Designing a minibinder against a Sphingobacterium MCBG-like protein

The target is an MCBG-like protein from Sphingobacterium.

Target sequence: MDELVKQTISKVSFNSELQQIKEFYKCTFEYCDFQNAALVDMIFTDCQFKSCNLSNIKLQGTQLDHIVFQDCKMLGIQFNECSSFAFHIEVKNSTLDYASFFERNMKKFKFDQCSLQHVDFEKANLQQVIFKDCDFLRARFEQCNLEGCDFRTSVNIQLDPENNRMKKSKFESEQLPGLLSKYQLLID

Starting binder sequence: MKTADEKVKDFLKEVIAAMDDDASPATLRSLLARAKEMIREYPNSRYRRMVEKYVDMIEERLAQ

Here is the predicted structure of the unmutated complex.
Amino acid sequence: MDELVKQTISKVSFNSELQQIKEFYKCTFEYCDFQNAALVDMIFTDCQFKSCNLSNIKLQGTQLDHIVFQDCKMLGIQFNECSSFAFHIEVKNSTLDYASFFERNMKKFKFDQCSLQHVDFEKANLQQVIFKDCDFLRARFEQCNLEGCDFRTSVNIQLDPENNRMKKSKFESEQLPGLLSKYQLLID
Amino acid sequence: MKTADEKVKDFLKEVIAAMDDDASPATLRSLLARAKEMIREYPNSRYRRMVEKYVDMIEERLAQ
Repeated sequence: MDELVKQTISKVSFNSELQQIKEFYKCTFEYCDFQNAALVDMIFTDCQFKSCNLSNIKLQGTQLDHIVFQDCKMLGIQFNECSSFAFHIEVKNSTLDYASFFERNMKKFKFDQCSLQHVDFEKANLQQVIFKDCDFLRARFEQCNLEGCDFRTSVNIQLDPENNRMKKSKFESEQLPGLLSKYQLLID
Repeated sequence: MKTADEKVKDFLKEVIAAMDDDASPATLRSLLARAKEMIREYPNSRYRRMVEKYVDMIEERLAQ
């Protein structure tokens, strides 16, 4: 059996039976512990992960086509290693600290109530991404396309406007000092 | 020489681009017919489920 369709997978740890399944279509994973699992060369289409531990999963060659992550622990995931084909995720109420989206096309993605501390966004296309109530402490924004990106409601944003494309990006006024940190200004 | 999976993946790239560009109903009807042919011609492709997904999406959009 190398595919699962419209199944709910609940309260399991990653095992050899799951490792032999290469395709998941419209499946829901809930309360699963997949920490450090090798999800290599798999296809996930229209799947949901709810209340799962996905920290440090390996995604080499894996396709993530319209995946929703909700209430998940997703530390250190290297999304830059997954297939770029059809790559689309939405993340809600989850921790992605230390993850990487290096050079990923993420246009119009949505992150809602996520911890994104130390996340690598270098060279990512973040056009029109909505970051609602997110925490960017020490996240890396280098050579990004941030055009139309919405940062309102998020915290700890620090990035260099001279090193990123920012046309029509949206900020609250309280966030602007984080765009000027390279100038070492004294602001009251 | 492209494999079956490569042919279906290339077709899916065309469909995804057309959906993102709000393609005309005429274009969508053509893609729908081709998608159904892809399912029949390549029933064991690892991308078959994605083609089925887009058949449903195109049919829904054309019904509006």

All structures and binding outcomes here are computed predictions, not measurements.

In the starting binder, Lys13 and Tyr47 rest on target Phe85, Arg46 and Tyr47 touch target Ile43, and Arg46 hydrogen-bonds to the target's Asp41 backbone. How do Lys13Thr, Arg46Lys and Tyr47Val together affect the bound state? They are predicted to destabilise it, so the starting binder remains the working design. No reliable pose emerges, perhaps because valine cannot cover the surface that the tyrosine ring does.

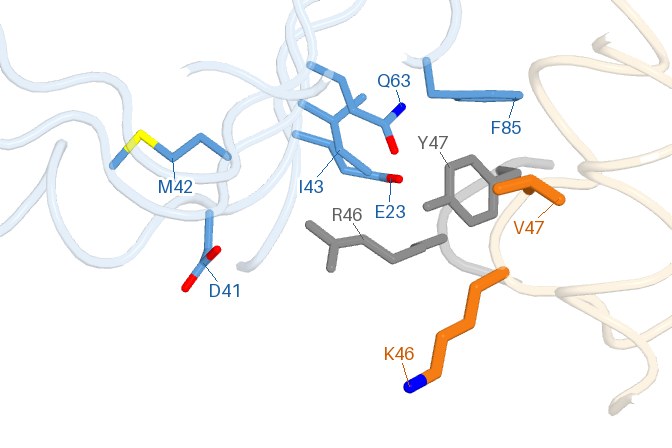
Arg46Lys and Tyr47Val near target Asp41, Ile43 and Phe85, with old side chains gray, new ones orange and target residues blue. Throughout, dashed lines are the polar contacts of just the one model drawn; only those that persist from model to model count as bonds in the text.

Binder Lys53 forms salt bridges with target Asp46 and Asp65 and a hydrogen bond with His66. Does binding rise after Lys53Leu? No, predicted binding stays about flat, and the mutation is not kept. Leucine lies against target Thr45, Asp46 and His66. Binder Arg46 loses its backbone hydrogen bond, but binder Ile16, Asp22 and Tyr54 gain contacts with target Ala86, Lys108 and Asp65, respectively. Gains and losses may cancel.

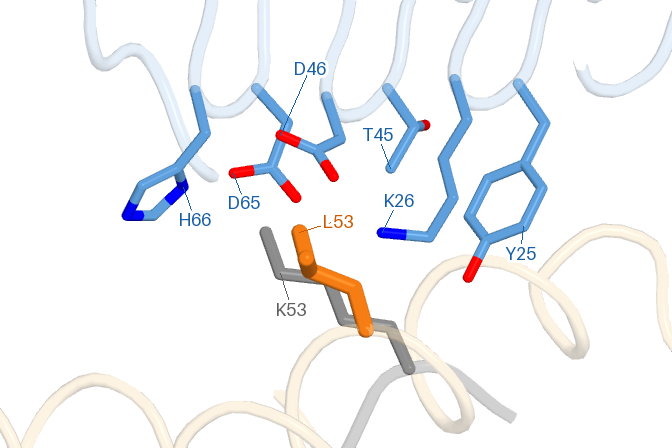
Lys53Leu beside target Thr45, Asp46, Asp65 and His66.

Binder Ile16 and Tyr47 both touch target Phe85, while Lys53 pairs with the target aspartates. Does combining Ile16Arg, Tyr47Gln and Lys53Gln weaken binding? Yes, the predicted loss is large, and the working design stands. The variant cannot be placed with confidence. Polar replacements probably make poor partners for the phenyl ring.

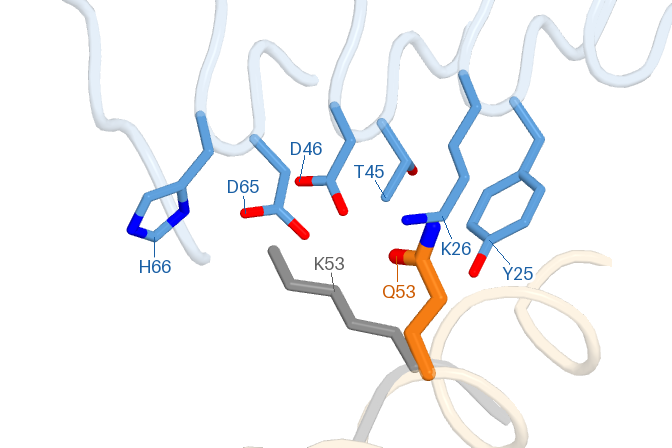
Lys53Gln, overlaid on the earlier pose, near target Asp46, Asp65 and His66.

Ile16Val, Arg46Val and Lys53Leu alter residues that touch target Phe85, Ile43 and Asp46, respectively. Is the result a stronger binder, a weaker binder or no change? A far weaker binder is predicted, and it is discarded. No dependable pose is found. Since Lys53Leu alone is tolerated, suspicion falls on the valines, which may be too short to reach their partners.

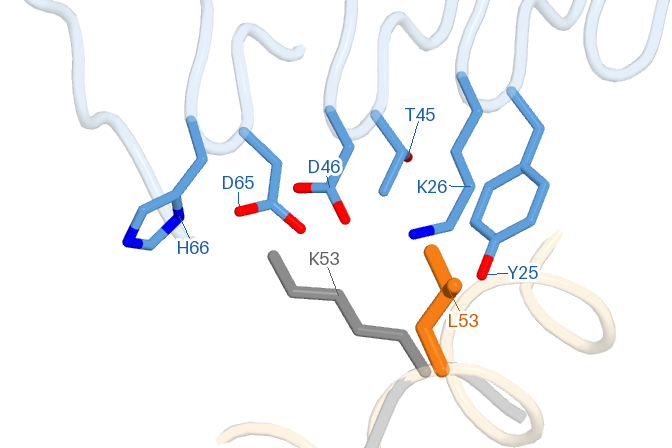
Lys53Leu, overlaid on the earlier pose, near target Thr45, Asp46 and His66.

Binder Lys9 leans on target Phe85, and Lys53 bridges target Asp46 and Asp65. Would Lys9Glu with Lys53Gly strengthen the grip? No, the modelled grip weakens, and neither is kept. The new contacts are uncertain, but glycine offers none of the packing that lysine or leucine provides and may loosen the third helix.

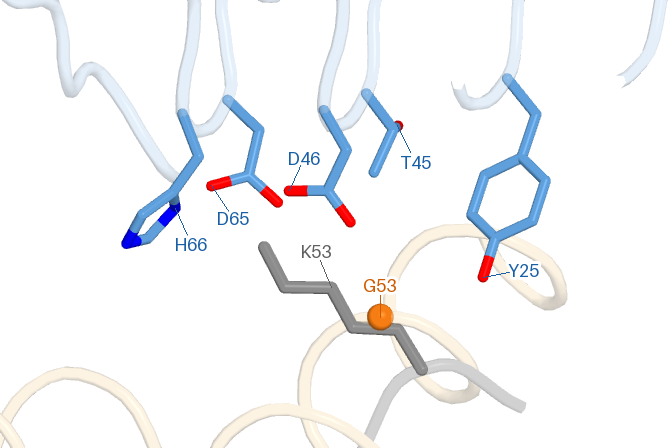
Lys53Gly beside target Asp46, Asp65 and His66.

Binder Arg49 pairs with target Glu3 and lies on Tyr25, while binder Lys9 and Arg46 touch target Phe85 and Ile43, respectively. Where does a variant with Lys9Arg, Arg46Leu and Arg49His stand relative to the working design? It falls behind in predicted binding and is dropped. Its placement is unresolved, although a shorter, mostly neutral histidine would probably give up the salt bridge.

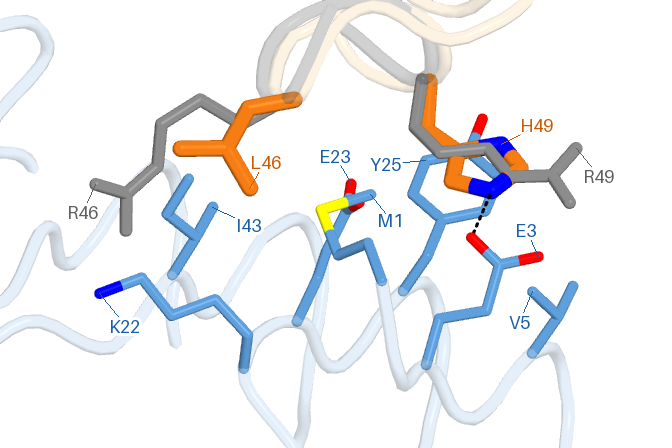
Arg49His and Arg46Leu near target Glu3, Tyr25 and Ile43.

Lys13Ser, Arg49Glu and Lys53Leu replace residues that contact target Phe85, Glu3 and Asp46, respectively. What is their impact on the bound state? It is greatly destabilised in the prediction, so the working design stays. No trustworthy pose results. One plausible cause is that Arg49Glu turns attraction to target Glu3 into repulsion.

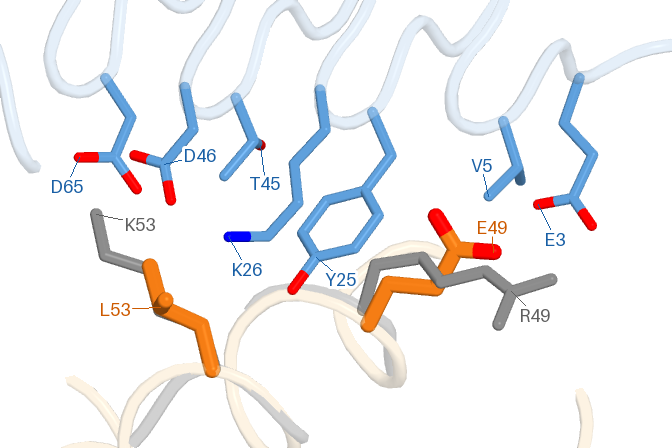
Lys53Leu and Arg49Glu, overlaid on the earlier pose, near target Glu3, Tyr25 and Asp46.

Met50, in the binder's third helix, sits against target Phe85. Does binding rise with Met50Leu alone? No, computed binding falls, and methionine stays. The model settles on no convincing pose. Both residues are hydrophobic, so shape may be the issue: branched leucine could fit poorly where flexible methionine adapts.

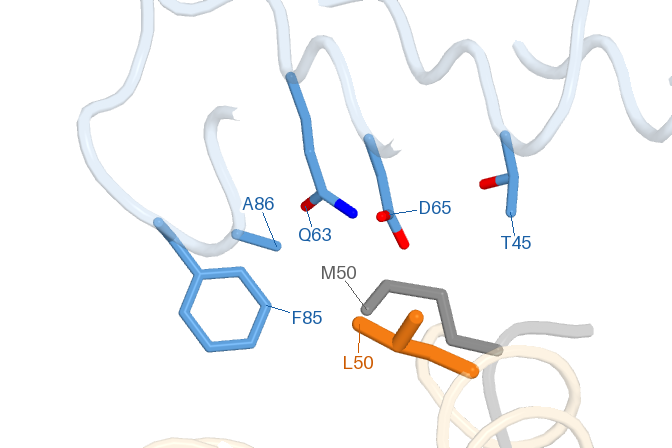
Met50Leu among target Gln63, Asp65 and Phe85.

Binder Leu12 reaches target Phe85 from the first helix, as Met50 does from the third. Do Leu12Asp and Met50Arg weaken binding? Yes, they are predicted to weaken it severely, and both are rejected. There is no reliable pose to inspect, but burying charges around a nonpolar ring is likely to be costly.

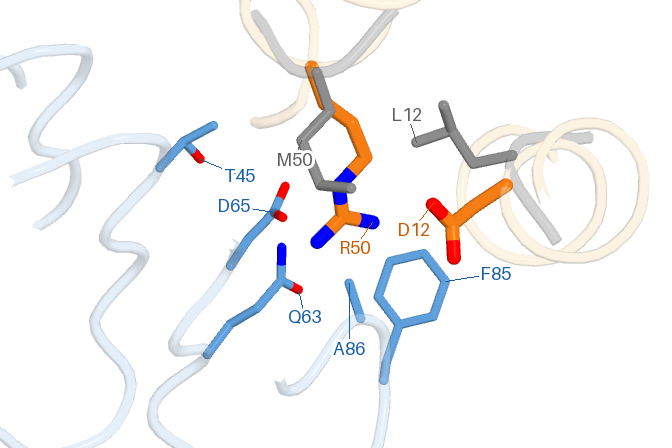
Met50Arg and Leu12Asp, overlaid on the earlier pose, near target Asp65, Phe85 and Ala86.

Binder Tyr47 covers target Ile43 and Phe85, Lys53 meets the target aspartates, and binder Tyr54 has no consistent partner. Do Tyr47Gln, Lys53Gln and Tyr54Ala give a stronger, weaker or unchanged binder? The prediction is a much weaker one, which is set aside. Its binding mode is unclear. Each step that replaces Tyr47 has fared badly, suggesting that the ring matters, though none isolates it.

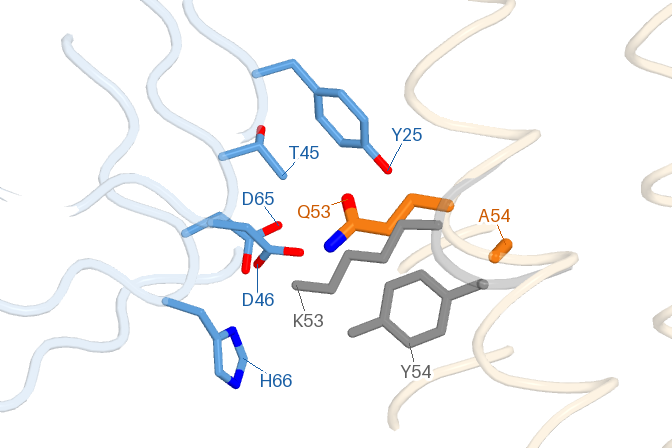
Lys53Gln and Tyr54Ala, overlaid on the earlier pose, near target Asp46, Asp65 and His66.

Binder Lys9 touches target Phe85, Lys53 pairs with target Asp46 and Asp65, and binder Arg48 makes no lasting contact. Would Lys9Gln, Arg48Tyr and Lys53Arg tighten the grip? No, it is expected to loosen, and the working design is unchanged. Without a credible pose the cause is open, but keeping a positive charge at position 53 is apparently not enough.

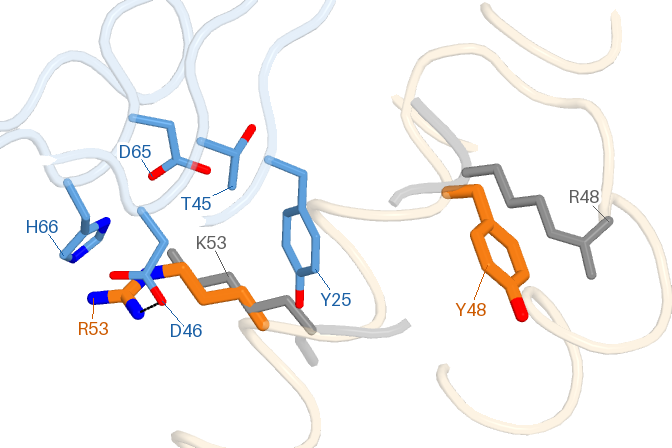
Lys53Arg and Arg48Tyr with target Tyr25, Asp46 and Asp65.

Binder Leu12 contacts target Phe85, and Arg49 engages target Glu3 and Tyr25. Where do Leu12Ile and Arg49Tyr put the variant against the working design? They put it behind in modelled binding, so it is not adopted. Its pose is uncertain. Tyrosine cannot form the salt bridge, and isoleucine's different branching may disturb the packing.

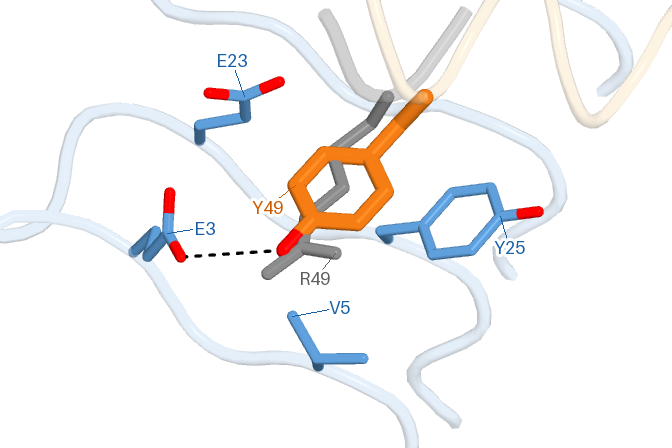
Arg49Tyr near target Glu3, Val5, Glu23 and Tyr25.

Ala33, in the binder's second helix, has no regular target contact, while Met50 rests on target Phe85. How would you characterise the effect of Ala33Pro and Met50Ser on the bound state? It is predicted to be stabilised, and this variant becomes the working design. Ser50 hydrogen-bonds to target Gln63 and Asp65, while Pro33 stays out of the interface. Binder Asp20 and Asp22 now engage target Lys108, and Tyr47 meets target Gln63. Binder Arg46 loses its bond to target Asp41, and Lys53 its polar links to target Asp65 and His66. A small hydroxyl probably suits this polar patch better than methionine or leucine, although a contribution from the proline cannot be excluded.

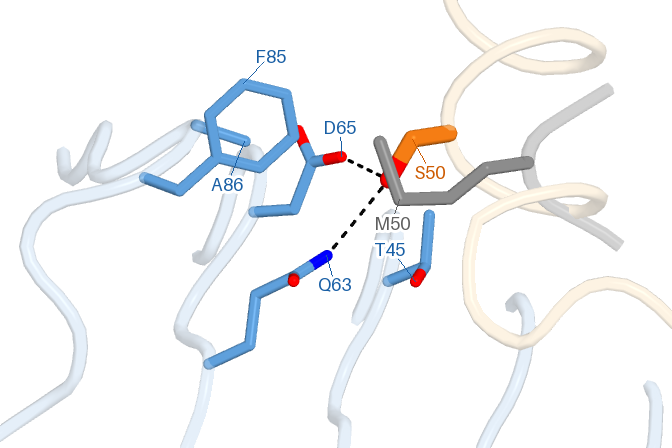
Met50Ser among target Gln63, Asp65 and Phe85.

In this working design, binder Arg48 forms salt bridges with target Glu3 and Glu23. Does binding rise after Arg48Lys? No, it is predicted to fall, and arginine is retained. Lysine finds no steady partner, and the contacts from binder Asp20 to target Lys108 and from Tyr47 to target Gln63 disappear. The charge is the same, so arginine's reach and broad guanidinium group probably make the difference.

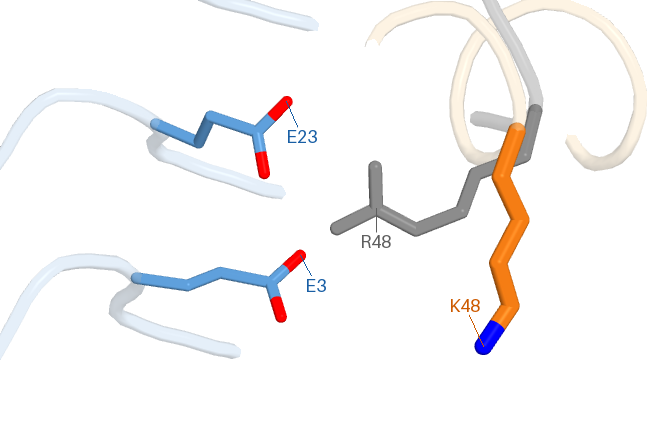
Arg48Lys near target Glu3 and Glu23.

Binder Lys9, Arg46 and Tyr54 now lie against target Phe85, Ile43 and His66, respectively. Do Lys9Leu, Arg46Trp and Tyr54Ala weaken binding? Yes, computed binding drops sharply, and none is carried forward. No well-defined complex emerges. Tryptophan may crowd the loop, and alanine is probably too small to reach the histidine.

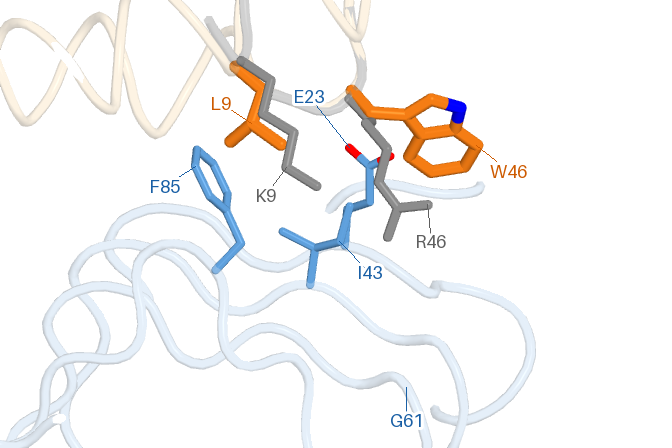
Arg46Trp and Lys9Leu, overlaid on the earlier pose, near target Ile43 and Phe85.

Binder Asp56 pairs with target Lys26 but sits close to the like charge of target Asp46. Does Asp56Glu count as stronger, weaker or no change? It gives a stronger predicted binder and joins the working design. Glutamate keeps both the salt bridge and the acidic neighbour, so the contacts do not explain the gain. Its extra length might allow better geometry.

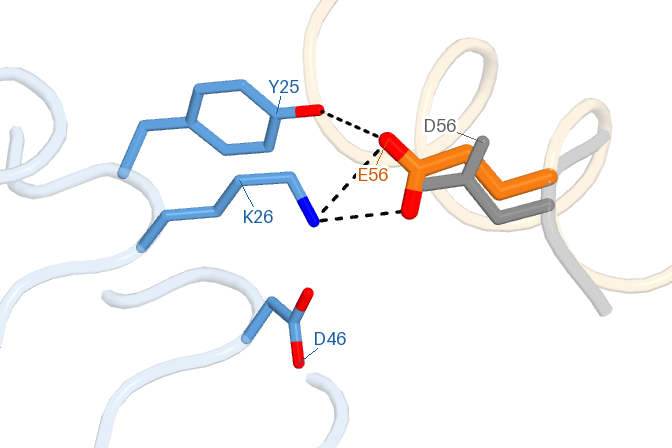
Asp56Glu near target Tyr25, Lys26 and Asp46.

Binder Lys53 now touches target His66 and keeps its salt bridge with target Asp46. Would Lys53Leu strengthen the grip in this setting? No, predicted binding stays roughly where it was, and lysine remains. The binder adopts a different pose, with leucine against target His88, so a similar outcome need not mean a similar interface.

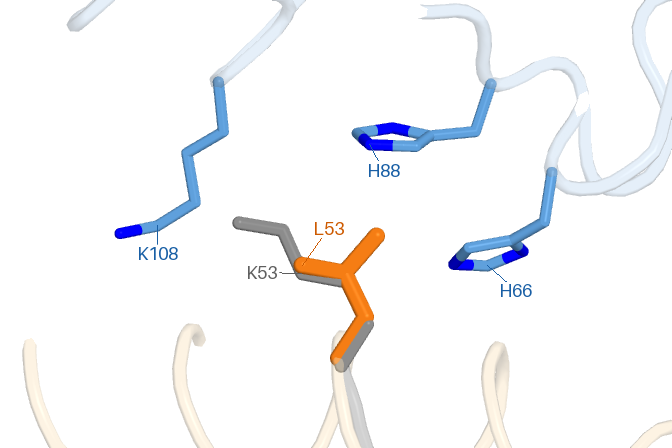
Lys53Leu, with the old binder overlaid on the new pose, near target His66, His88 and Lys108.

Binder Lys13 lies on target Phe85, while binder Ala17 and Asn44 have no stable target partners. Where does a variant with Lys13Thr, Ala17Glu and Asn44Arg stand relative to the working design? It is ahead in predicted binding, and all three mutations are kept. Thr13 only grazes the ring, and Glu17 and Arg44 make no persistent contact, so the contacts leave this gain unexplained.

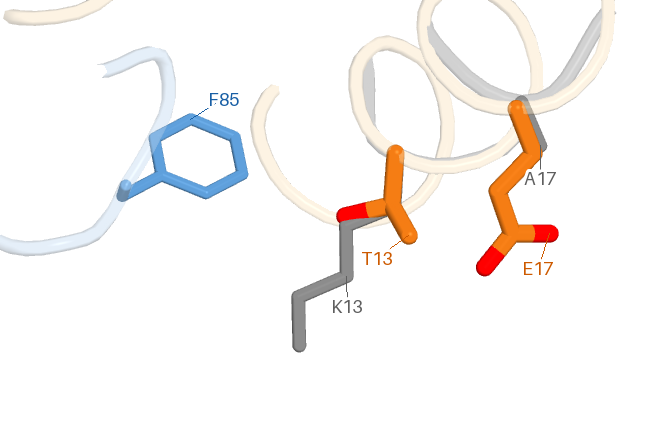
Lys13Thr and Ala17Glu with target Phe85.

The best design overall carries Lys13Thr, Ala17Glu, Ala33Pro, Asn44Arg, Met50Ser and Asp56Glu. It is predicted to bind far better than the start, with a confidently modelled interface.

Final binder sequence: MKTADEKVKDFLTEVIEAMDDDASPATLRSLLPRAKEMIREYPRSRYRRSVEKYVEMIEERLAQ

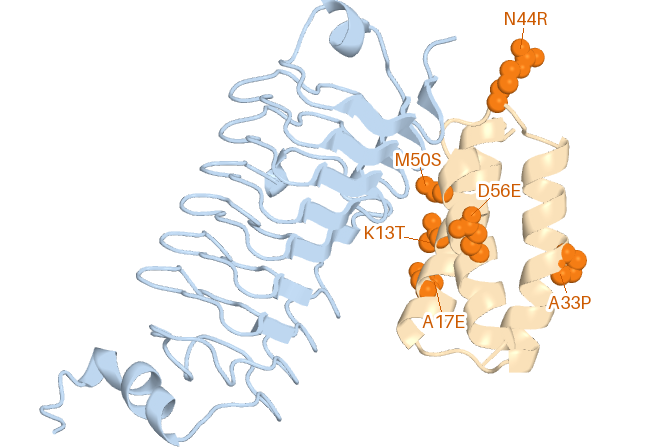
The whole final complex, with the target pale blue, the binder pale orange and side chains that differ from the start as orange spheres.

The predictions favor a binder that surrounds target Phe85 with nonpolar surface, supplied by Leu12, Ile16, the Tyr47 ring and the long side chain of Lys9, while Arg46 covers target Ile43. At binder position 50 they favor serine, a small hydrogen-bonding partner for target Gln63 and Asp65, though it is seen only alongside Pro33.

Around this centre, the favored binder matches the target's charges: arginine at 48 for target Glu3 and Glu23, arginine at 49 for target Glu3, glutamate at 56 for target Lys26, and aspartate at 22 for target Lys108. Binder Glu52 hydrogen-bonds to target Tyr25, and binder Tyr54 and Met57 rest against target His66. Position 53 accepts lysine or leucine, though the pose may shift.

The clearest things to avoid are leucine at 50 and lysine at 48, each of which looks conservative yet lowers predicted binding on its own. With less certainty, because the mutations come in groups, the predictions also disfavor charges at 12 or 16, removing the ring at 47 or 54, and replacing the arginine at 46 or 49.